# Replacements in an antibody Fv against a DUF2584 protein

The target was a DUF2584 domain-containing protein from Bacillaceae.

Target sequence: MTMPLTMEWTITTEGKEKRVQEKENTFTLTLQGYQVFPLEQELHVYRYSQDEHVGKAQVKELHWAKGKTTITYQLISLYSVN

Starting Fv, numbered sequentially along each chain: VH: QVQLQESGPGLVKPSETLSLTCTVSGFSVSKGMWHWVRQAPGKGLEWLGVIHDNGKTNYNTPFTSRLTISVDTSKNQFSLKLSSVTAADTAVYYCARIRYFYFDHWGQGTLVTVSS VL: EIVLTQSPDFQSVTPKEKVTITCRASQSIEYDLHWYQQKPDQSPKLLIKHDSKLESGIPSRFSGSGSGTDFTLTINSLEAEDAATYYCQQQSGYAVTFGQGTKLEIK

A model of the two together, with the target as the first chain:
């Protein structure tokens, strides 16, 4: 079995992120396919596209299961809402 | 190691412009969220504003007409200008960085006195 | 704008006693609450981040708790060096607010 291995340098949430309660502005996001995110880098966060820049985050965990990637990430900063 | 250092005149005349500079070392000014905070003698901390790593600025509401925060990437500095000062602007001024929604580094602070 | 109201404004305390400082937000905090200690003529120093996480190098006698609108800083066994002013802080969008401060003095 061959899995495409793609390094992702951005997080696109599409509003599907879920807050991990009481854990330092930390969120989970489940994505289709098996994706790899760097764990020690500040990554840009977008809602739907690069024109909707939300802020920056750092990925803390990756889980691969059932054809999906679940990332746990911590917000570092947010940009102005306007 | 990130370090921040305020500099500028300690005395400013009323109606003039207060101008301060924060020199950043150990980190690129173009990659941080840079804030100014002040503290009048015997009073609490007051947030003034921020310049974002994309160059946008946001100011605390009372200061929107008088405050300018800017960045000079060639000198790795960011600056504060507060126009039309009065005695009420006498304070210790701090430059600071926010990451993870808290201030992780502060300058040592500089007292600016507004007096004739 | 989120207003942070600390209580008490001032407290004179005896060494080795437990001290509790509260911070109440005018509306629910989205990006956690943080606590700073400031001694005379010094910059603020981070004590507690994200409601309850102790900053590196801060003594374990300091602790933080709370969520939503009600937050508490606790000093379990006060030491003389803890005489200072304490501030809570939050960020909502780009806007930062501080509590008005709580001054602790040693009896």
């Amino acid at each position: 079995m061959t899995m495409p291995l793609t390094m992702e340098w951005t997080i696109t949430t599409e509003g599907k992120e879920k807050r991990v309660q009481e854990k330092e502005n930390t969120f989970t996001l489940t994505l289709q396919g098996y994706q790899v995110f760097p764990l020690e880098q500040e990554l840009h966060v977008y809602r739907y596209s690069q024109d909707e820049h939300v802020g920056k985050a750092q990925v803390k965990e990756l889980h691969w299961a059932k054809g999906k990637t679940t990332i746990t990430y911590q917000l570092i900063s947010l940009y102005s809402v306007n | 190691q990130v370090q921040l250092q305020e500099s500028g005149p300690g005395l400013v005349k009323p109606s003039e412009t207060l101008s301060l500079t924060c020199t950043v070392s150990g980190f690129s000014v173009s990659k941080g969220m840079w804030h100014w905070v002040r503290q009048a003698p015997g009073k609490g901390l007051e947030w003034l504003g921020v310049i974002h790593d994309n160059g946008k600025t946001n100011y605390n509401t009372p200061f929107t007409s008088r405050l300018t925060i800017s960045v000079d990437t060639s000198k790795n500095q960011f600056s504060l200008k507060l126009s039309s000062v009065t005695a009420a602007d006498t304070a210790v001024y701090y430059c600071a960085r926010i990451r993870y929604f808290y201030f992780d580094h502060w300058g040592q602070g500089t007292l600016v006195t507004v007096s004739s | 704008e989120i207003v942070l109201t600390q209580s008490p404004d001032f407290q004179s305390v005896t060494p080795k006693e437990k001290v509790t400082i509260t911070c109440r937000a005018s509306q629910s905090i989205e990006y956690d609450l943080h606590w700073y200690q400031q001694k005379p003529d010094q910059s603020p120093k981070l004590l507690i981040k994200h409601d309850s996480k102790l900053e590196s190098g801060i003594p374990s006698r300091f602790s933080g708790s709370g969520s939503g609108t009600d937050f508490t800083l606790t000093i379990n066994s006060l030491e003389a060096e803890d005489a200072a002013t304490y501030y809570c802080q939050q960020q909502s969008g780009y806007a930062v607010t501080f509590g008005q401060g709580t001054k602790l003095e040693i009896k």

All structures and binding effects described here were computed, and would need to be confirmed by experiment.

## Heavy D to G at position 53; light D to N at 32, K to Q at 53

This candidate ranked far worse than the starting baseline and could not be placed reliably on the target. Heavy D53 and light K53 had formed salt bridges with target K56 and E24, respectively, and light D32 had hydrogen-bonded to target N25. Removing complementary charges probably contributed, although no replacement was isolated.

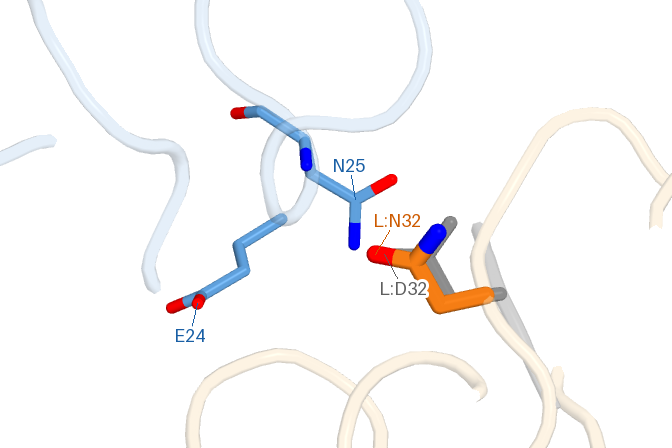
Light D to N at position 32, overlaid on the baseline pose, with the old side chain gray, the new orange, and target E24 and N25 blue. Each close-up shows one of several predicted models, with close polar atoms joined by dashes; only those that persist from model to model count as bonds in the text.

## Heavy F to Y at position 101

Tyrosine at this CDR-H3 position caused a large predicted loss. The phenylalanine had rested against target N25, L75, S77 and L78, whereas the candidate had no dependable pose. The added hydroxyl may have been hard to accommodate in this partly nonpolar site.

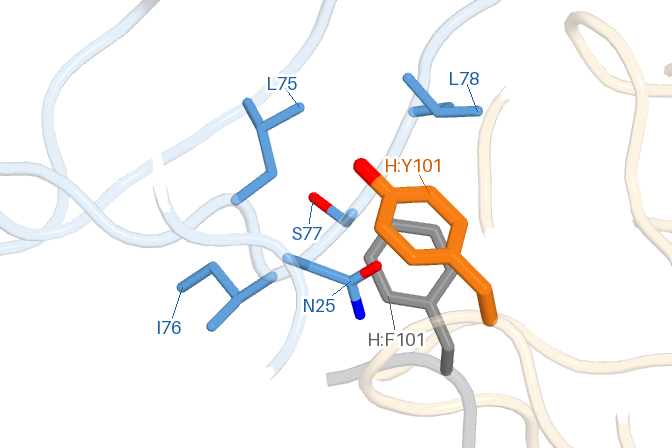
Heavy F to Y at position 101, beside target N25, L75, S77 and L78.

## Heavy R to L at position 99, Y to V at 100; light Y to F at 31

Together these replacements ranked far worse, and the pose became uncertain. In the baseline, heavy R99 paired with target E42, while heavy Y100 hydrogen-bonded to target Q58 and covered Q74 and I76. Light Y31 met target N25, L75 and L78. Losing the charge, the heavy-chain ring or the light-chain hydroxyl could each have mattered.

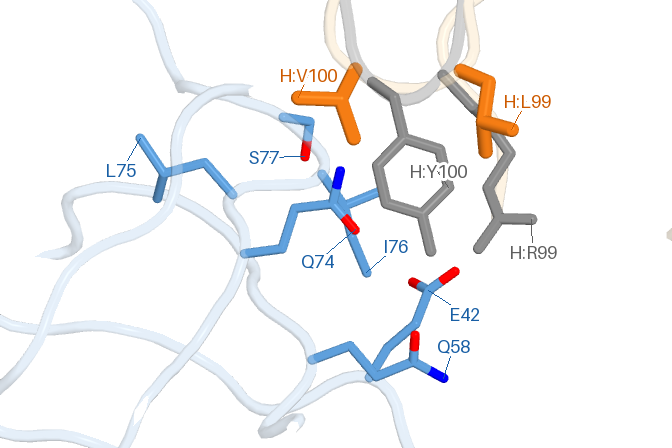
Heavy R to L at position 99 and Y to V at 100, overlaid on the baseline pose near target E42, Q58 and I76.

## Heavy F to L at position 101

Leucine ranked better and entered the baseline. It kept the ring's contacts with target S77 and L78 but gave up N25 and L75. Light Y31 gained packing against target F27, and light D32 gained a salt bridge with target R19. Hydrogen bonds to target N25 were rearranged, and heavy Y100 lost its bond to target Q58. The smaller nonpolar side chain may have let CDR-L1 settle more favorably.

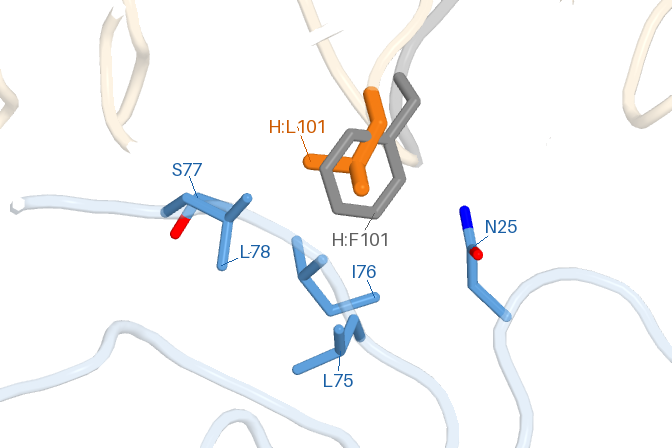
Heavy F to L at position 101, beside target N25, L75, S77 and L78.

## Heavy N to I at position 54, L to I at 101; light K to R at 53

A large predicted loss followed, with no trustworthy model of the complex. Heavy N54 had only grazed target Y79, and light K53 had leaned on target E24. Isoleucine branches closer to the backbone than leucine and might have fitted poorly against target S77 and L78, but its effect could not be separated.

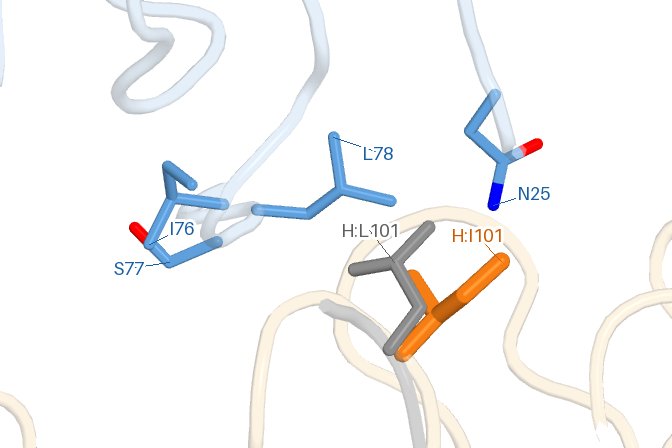
Heavy L to I at position 101, overlaid on the baseline pose near target S77 and L78.

## Light E to N at position 30, Y to T at 31, Y to W at 94

This light-chain candidate ranked far worse and lacked a reliable pose. Light E30 had bonded to target R19 through its backbone, and light Y94 had contacted target S80 and V81. Light Y31 had spanned target N25, F27, L75 and L78, a surface that threonine was probably too small to cover, though any of the replacements could have contributed.

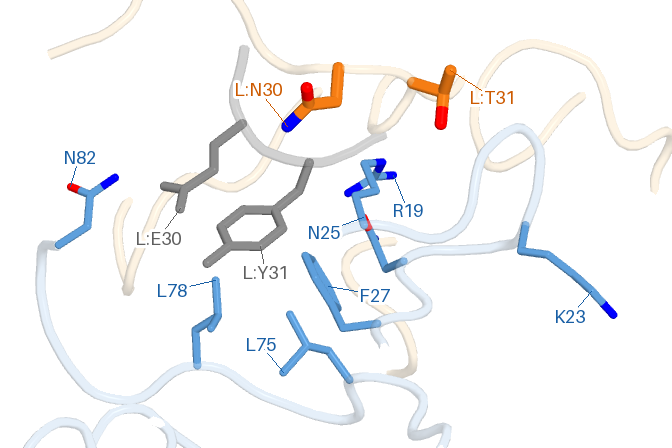
Light E to N at position 30 and Y to T at 31, overlaid on the baseline pose near target R19, N25 and F27.

## Heavy H to Y at position 52; light G to L at 93, A to S at 95

The combination gave a predicted gain and became the baseline. In CDR-L3, where glycine had made little contact, light L93 lay against target L78 and V81 and formed a backbone-to-backbone hydrogen bond with the latter. Heavy Y52 kept contact with target Y79 and added packing and a hydrogen bond at target S80, which heavy N58 also reached. Light position 95 made no steady contact before or after. Broader coverage of the target's C-terminal segment plausibly explained the joint gain.

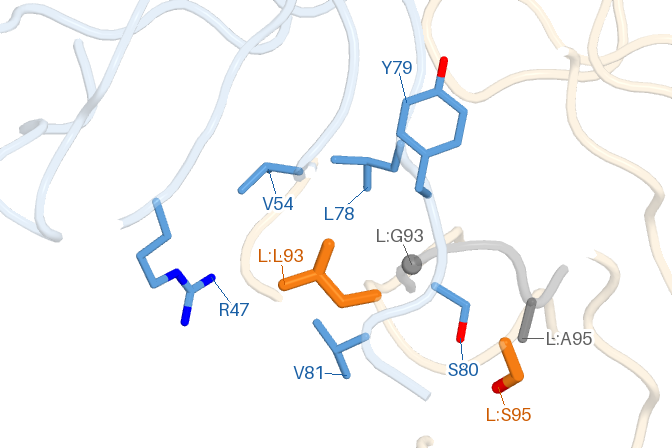
Light G to L at position 93 and A to S at 95, with target L78, S80 and V81.

## Light Q to H at position 91

Histidine in this CDR-L3 position ranked worse. Both side chains lay against target L78, so the contacts did not explain the difference.

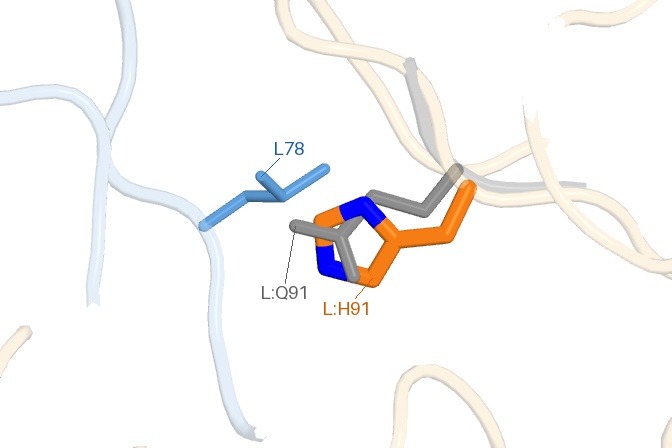
Light Q to H at position 91, beside target L78.

## Heavy Y to H at position 52; light K to R at 53, Y to K at 94

This candidate ranked better, and all three replacements were carried forward. Restored heavy H52 kept the tyrosine's contacts with target Y79 and S80, suggesting that the larger ring was dispensable. Light R53 formed a salt bridge with target E24, where the baseline lysine had only packed. Light positions 93 and 94 lost their packing against target V81, while heavy N58 extended to target V81 and N82. The new charge pair and CDR-H2 contacts may have outweighed those losses.

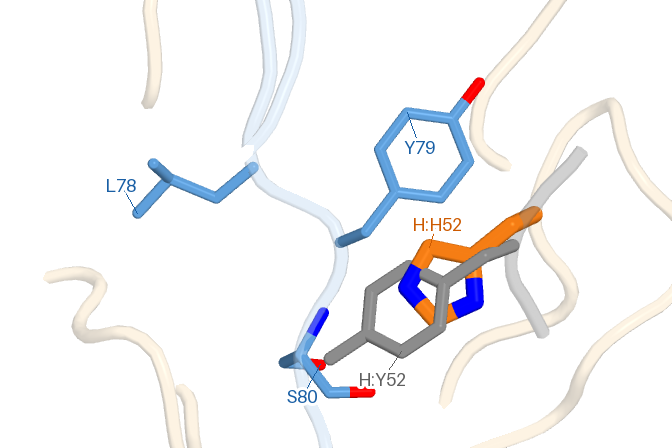
Heavy Y to H at position 52, beside target Y79 and S80.

## Heavy N to D at position 54, Y to A at 59; light D to S at 32

The result was a large predicted loss. Light S32 still hydrogen-bonded to target N25 but lacked the aspartate's salt bridge with target R19. Heavy A59 and T61 no longer bonded to target N82, while heavy position 54 stayed against target Y79. Either disrupted polar patch could have been responsible.

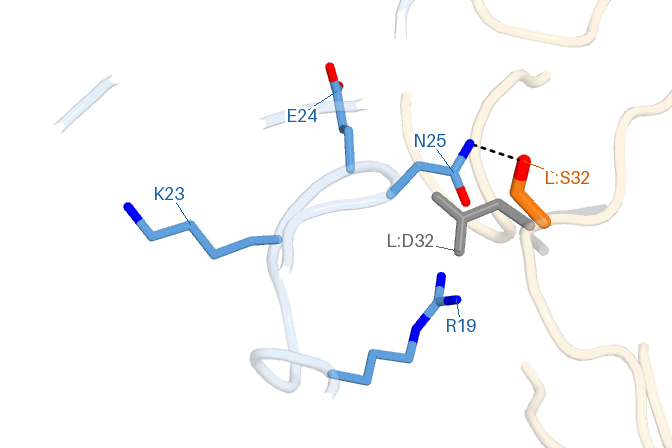
Light D to S at position 32, beside target R19 and N25.

## Light S to D at position 92

The ranking was essentially unchanged with aspartate, so the baseline kept serine. Both residues only brushed target L78 and S80, which probably left the added charge with little influence.

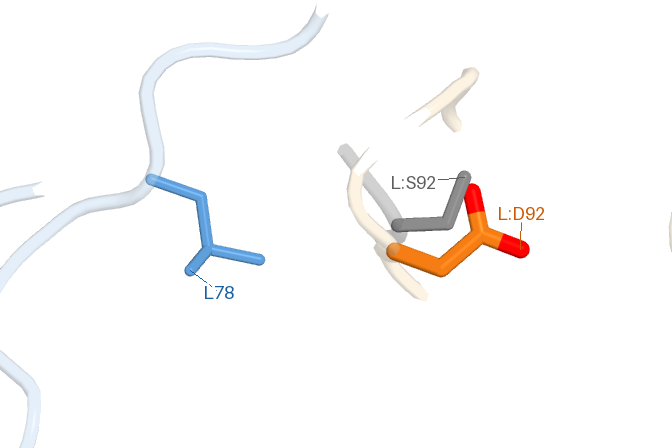
Light S to D at position 92, beside target L78.

## Heavy N to S at position 54; light L to G at 93, K to R at 94

These replacements ranked far worse. Returning light position 93 to glycine removed packing against target V54 and L78 and the backbone bond to target V81. Heavy S54 scarcely reached target Y79, light position 94 remained peripheral, and heavy N58 and T61 lost bonds to target N82. The pattern supported a role for light L93 without isolating it.

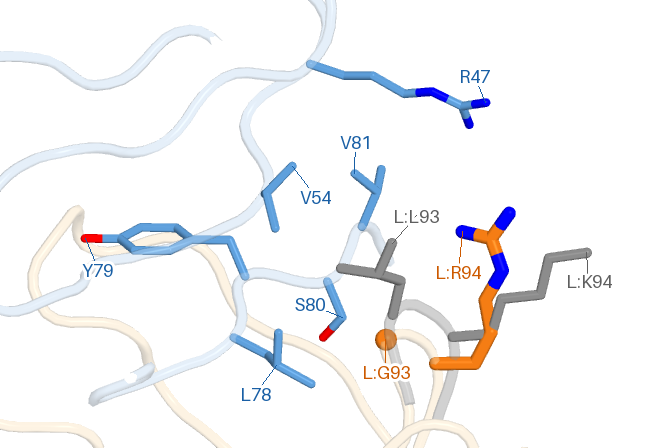
Light L to G at position 93 and K to R at 94, with target V54, L78 and V81.

## Light D to Y at position 32

On its own, this CDR-L1 replacement produced a large predicted loss. Tyrosine lay against target R19, N25 and F27 but gave up the aspartate's salt bridge and hydrogen bonds. Heavy-chain contacts with target S77 and N82 were also lost. Added contacts, including a salt bridge from light K49 to target E24, apparently could not compensate for removing a compact acid beside target R19.

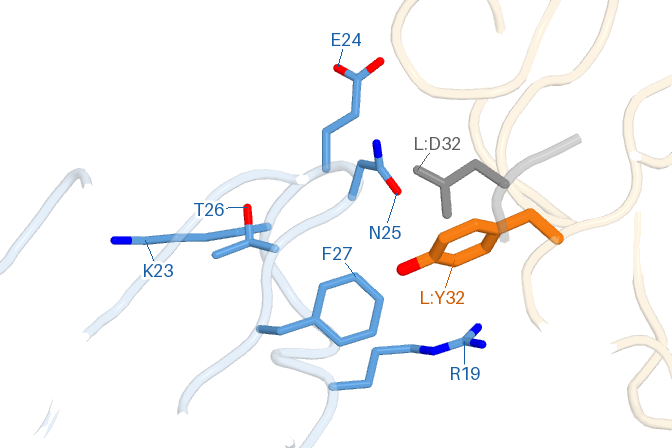
Light D to Y at position 32, beside target R19, N25 and F27.

## Heavy N to E at position 58

Glutamate at this CDR-H2 position ranked far worse. It retained the asparagine's hydrogen bond to target S80 but not its contacts with target V81 and N82. Heavy H52 and Y59 also lost their bonds to target S80 and N82, respectively. A longer, charged side chain seemed to disturb this polar network.

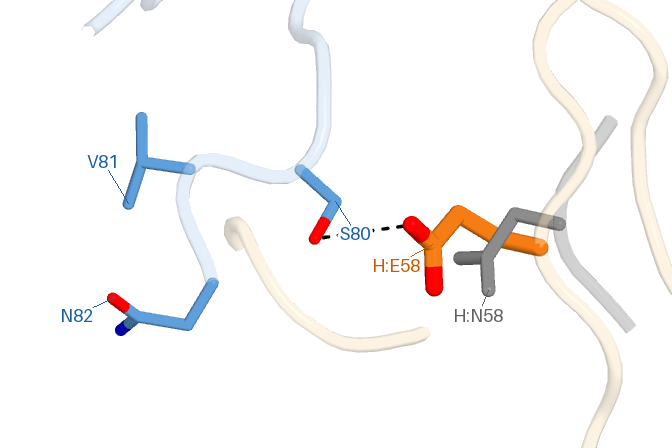
Heavy N to E at position 58, beside target S80, V81 and N82.

## Heavy N to I at position 58; light D to Y at 32, K to L at 94

The predicted loss was large, and the candidate's placement was unresolved. Isoleucine could not supply the side-chain hydrogen bonds of heavy N58, and tyrosine at light position 32 had already been unfavorable alone. Light K94 had made only marginal contact, so its replacement perhaps mattered less.

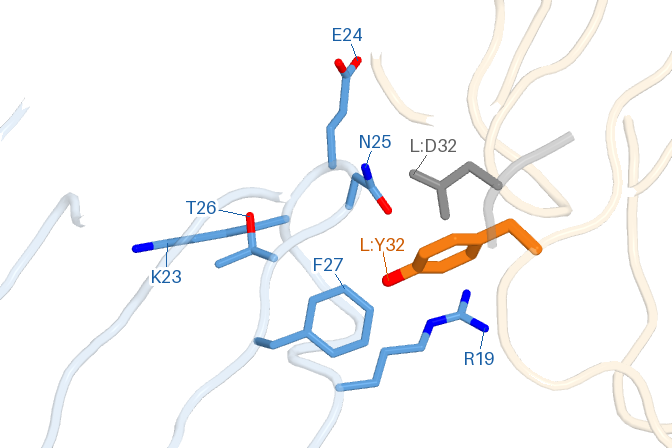
Light D to Y at position 32, with target R19, E24, N25 and F27.

## Heavy L to Y at position 101; light D to Q at 32, S to L at 92

This set ranked far worse and yielded no convincing pose. It put tyrosine back where heavy L101 had fitted against target S77 and L78, and removed the charge facing target R19. Both were likelier causes than replacing the peripheral light S92, although the effects were not separated.

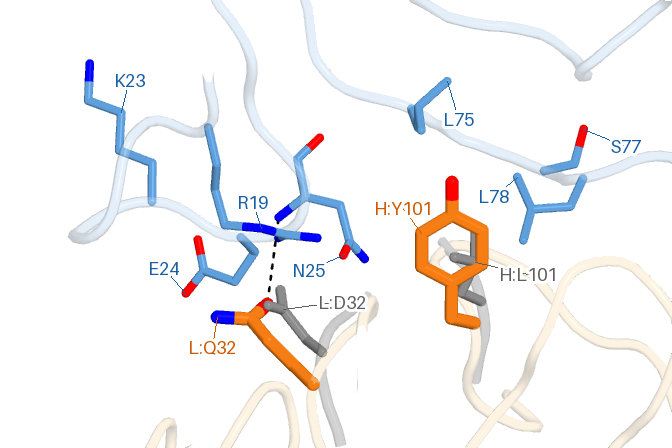
Heavy L to Y at position 101 and light D to Q at 32, with target R19, N25, S77 and L78.

## The resulting design and the target's preferences

The best design ranked far better than the start. It carried heavy F to L at position 101, with light K to R at 53, G to L at 93, Y to K at 94 and A to S at 95.

Final Fv: VH: QVQLQESGPGLVKPSETLSLTCTVSGFSVSKGMWHWVRQAPGKGLEWLGVIHDNGKTNYNTPFTSRLTISVDTSKNQFSLKLSSVTAADTAVYYCARIRYLYFDHWGQGTLVTVSS VL: EIVLTQSPDFQSVTPKEKVTITCRASQSIEYDLHWYQQKPDQSPKLLIKHDSRLESGIPSRFSGSGSGTDFTLTINSLEAEDAATYYCQQQSLKSVTFGQGTKLEIK

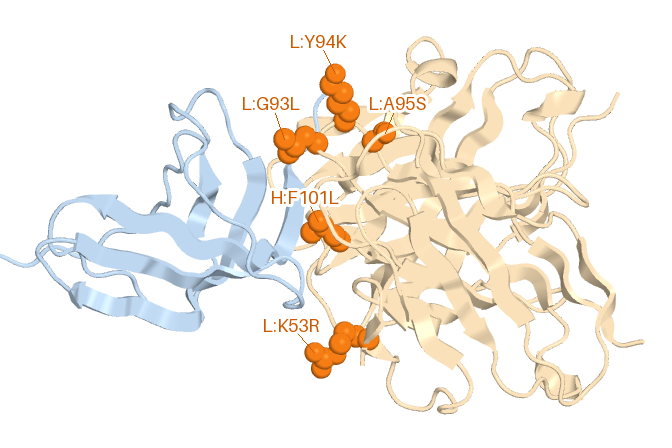
The final complex, with the target pale blue, the binder pale orange and side chains differing from the start as orange spheres.

The predictions favored nonpolar packing around target L78, supplied by leucine at heavy 101, an aromatic ring at light 31 and leucine at light 93. Heavy Y100 and light L93 added backbone bonds to target I76 and V81. Complementary charges surrounded this center: light D32 with target R19, light R53 with target E24, heavy D53 with target K56, and heavy R99 with target E42. A short neutral amide at heavy 58 suited target S80 to N82.

Single replacements supported heavy L101 and N58 and light D32 and Q91, while the other preferences rested on combined replacements and modelled contacts. The predictions disfavored tyrosine at heavy 101 or light 32, glutamate at heavy 58, histidine at light 91, and combinations that neutralized paired charges or shrank light Y31 or L93.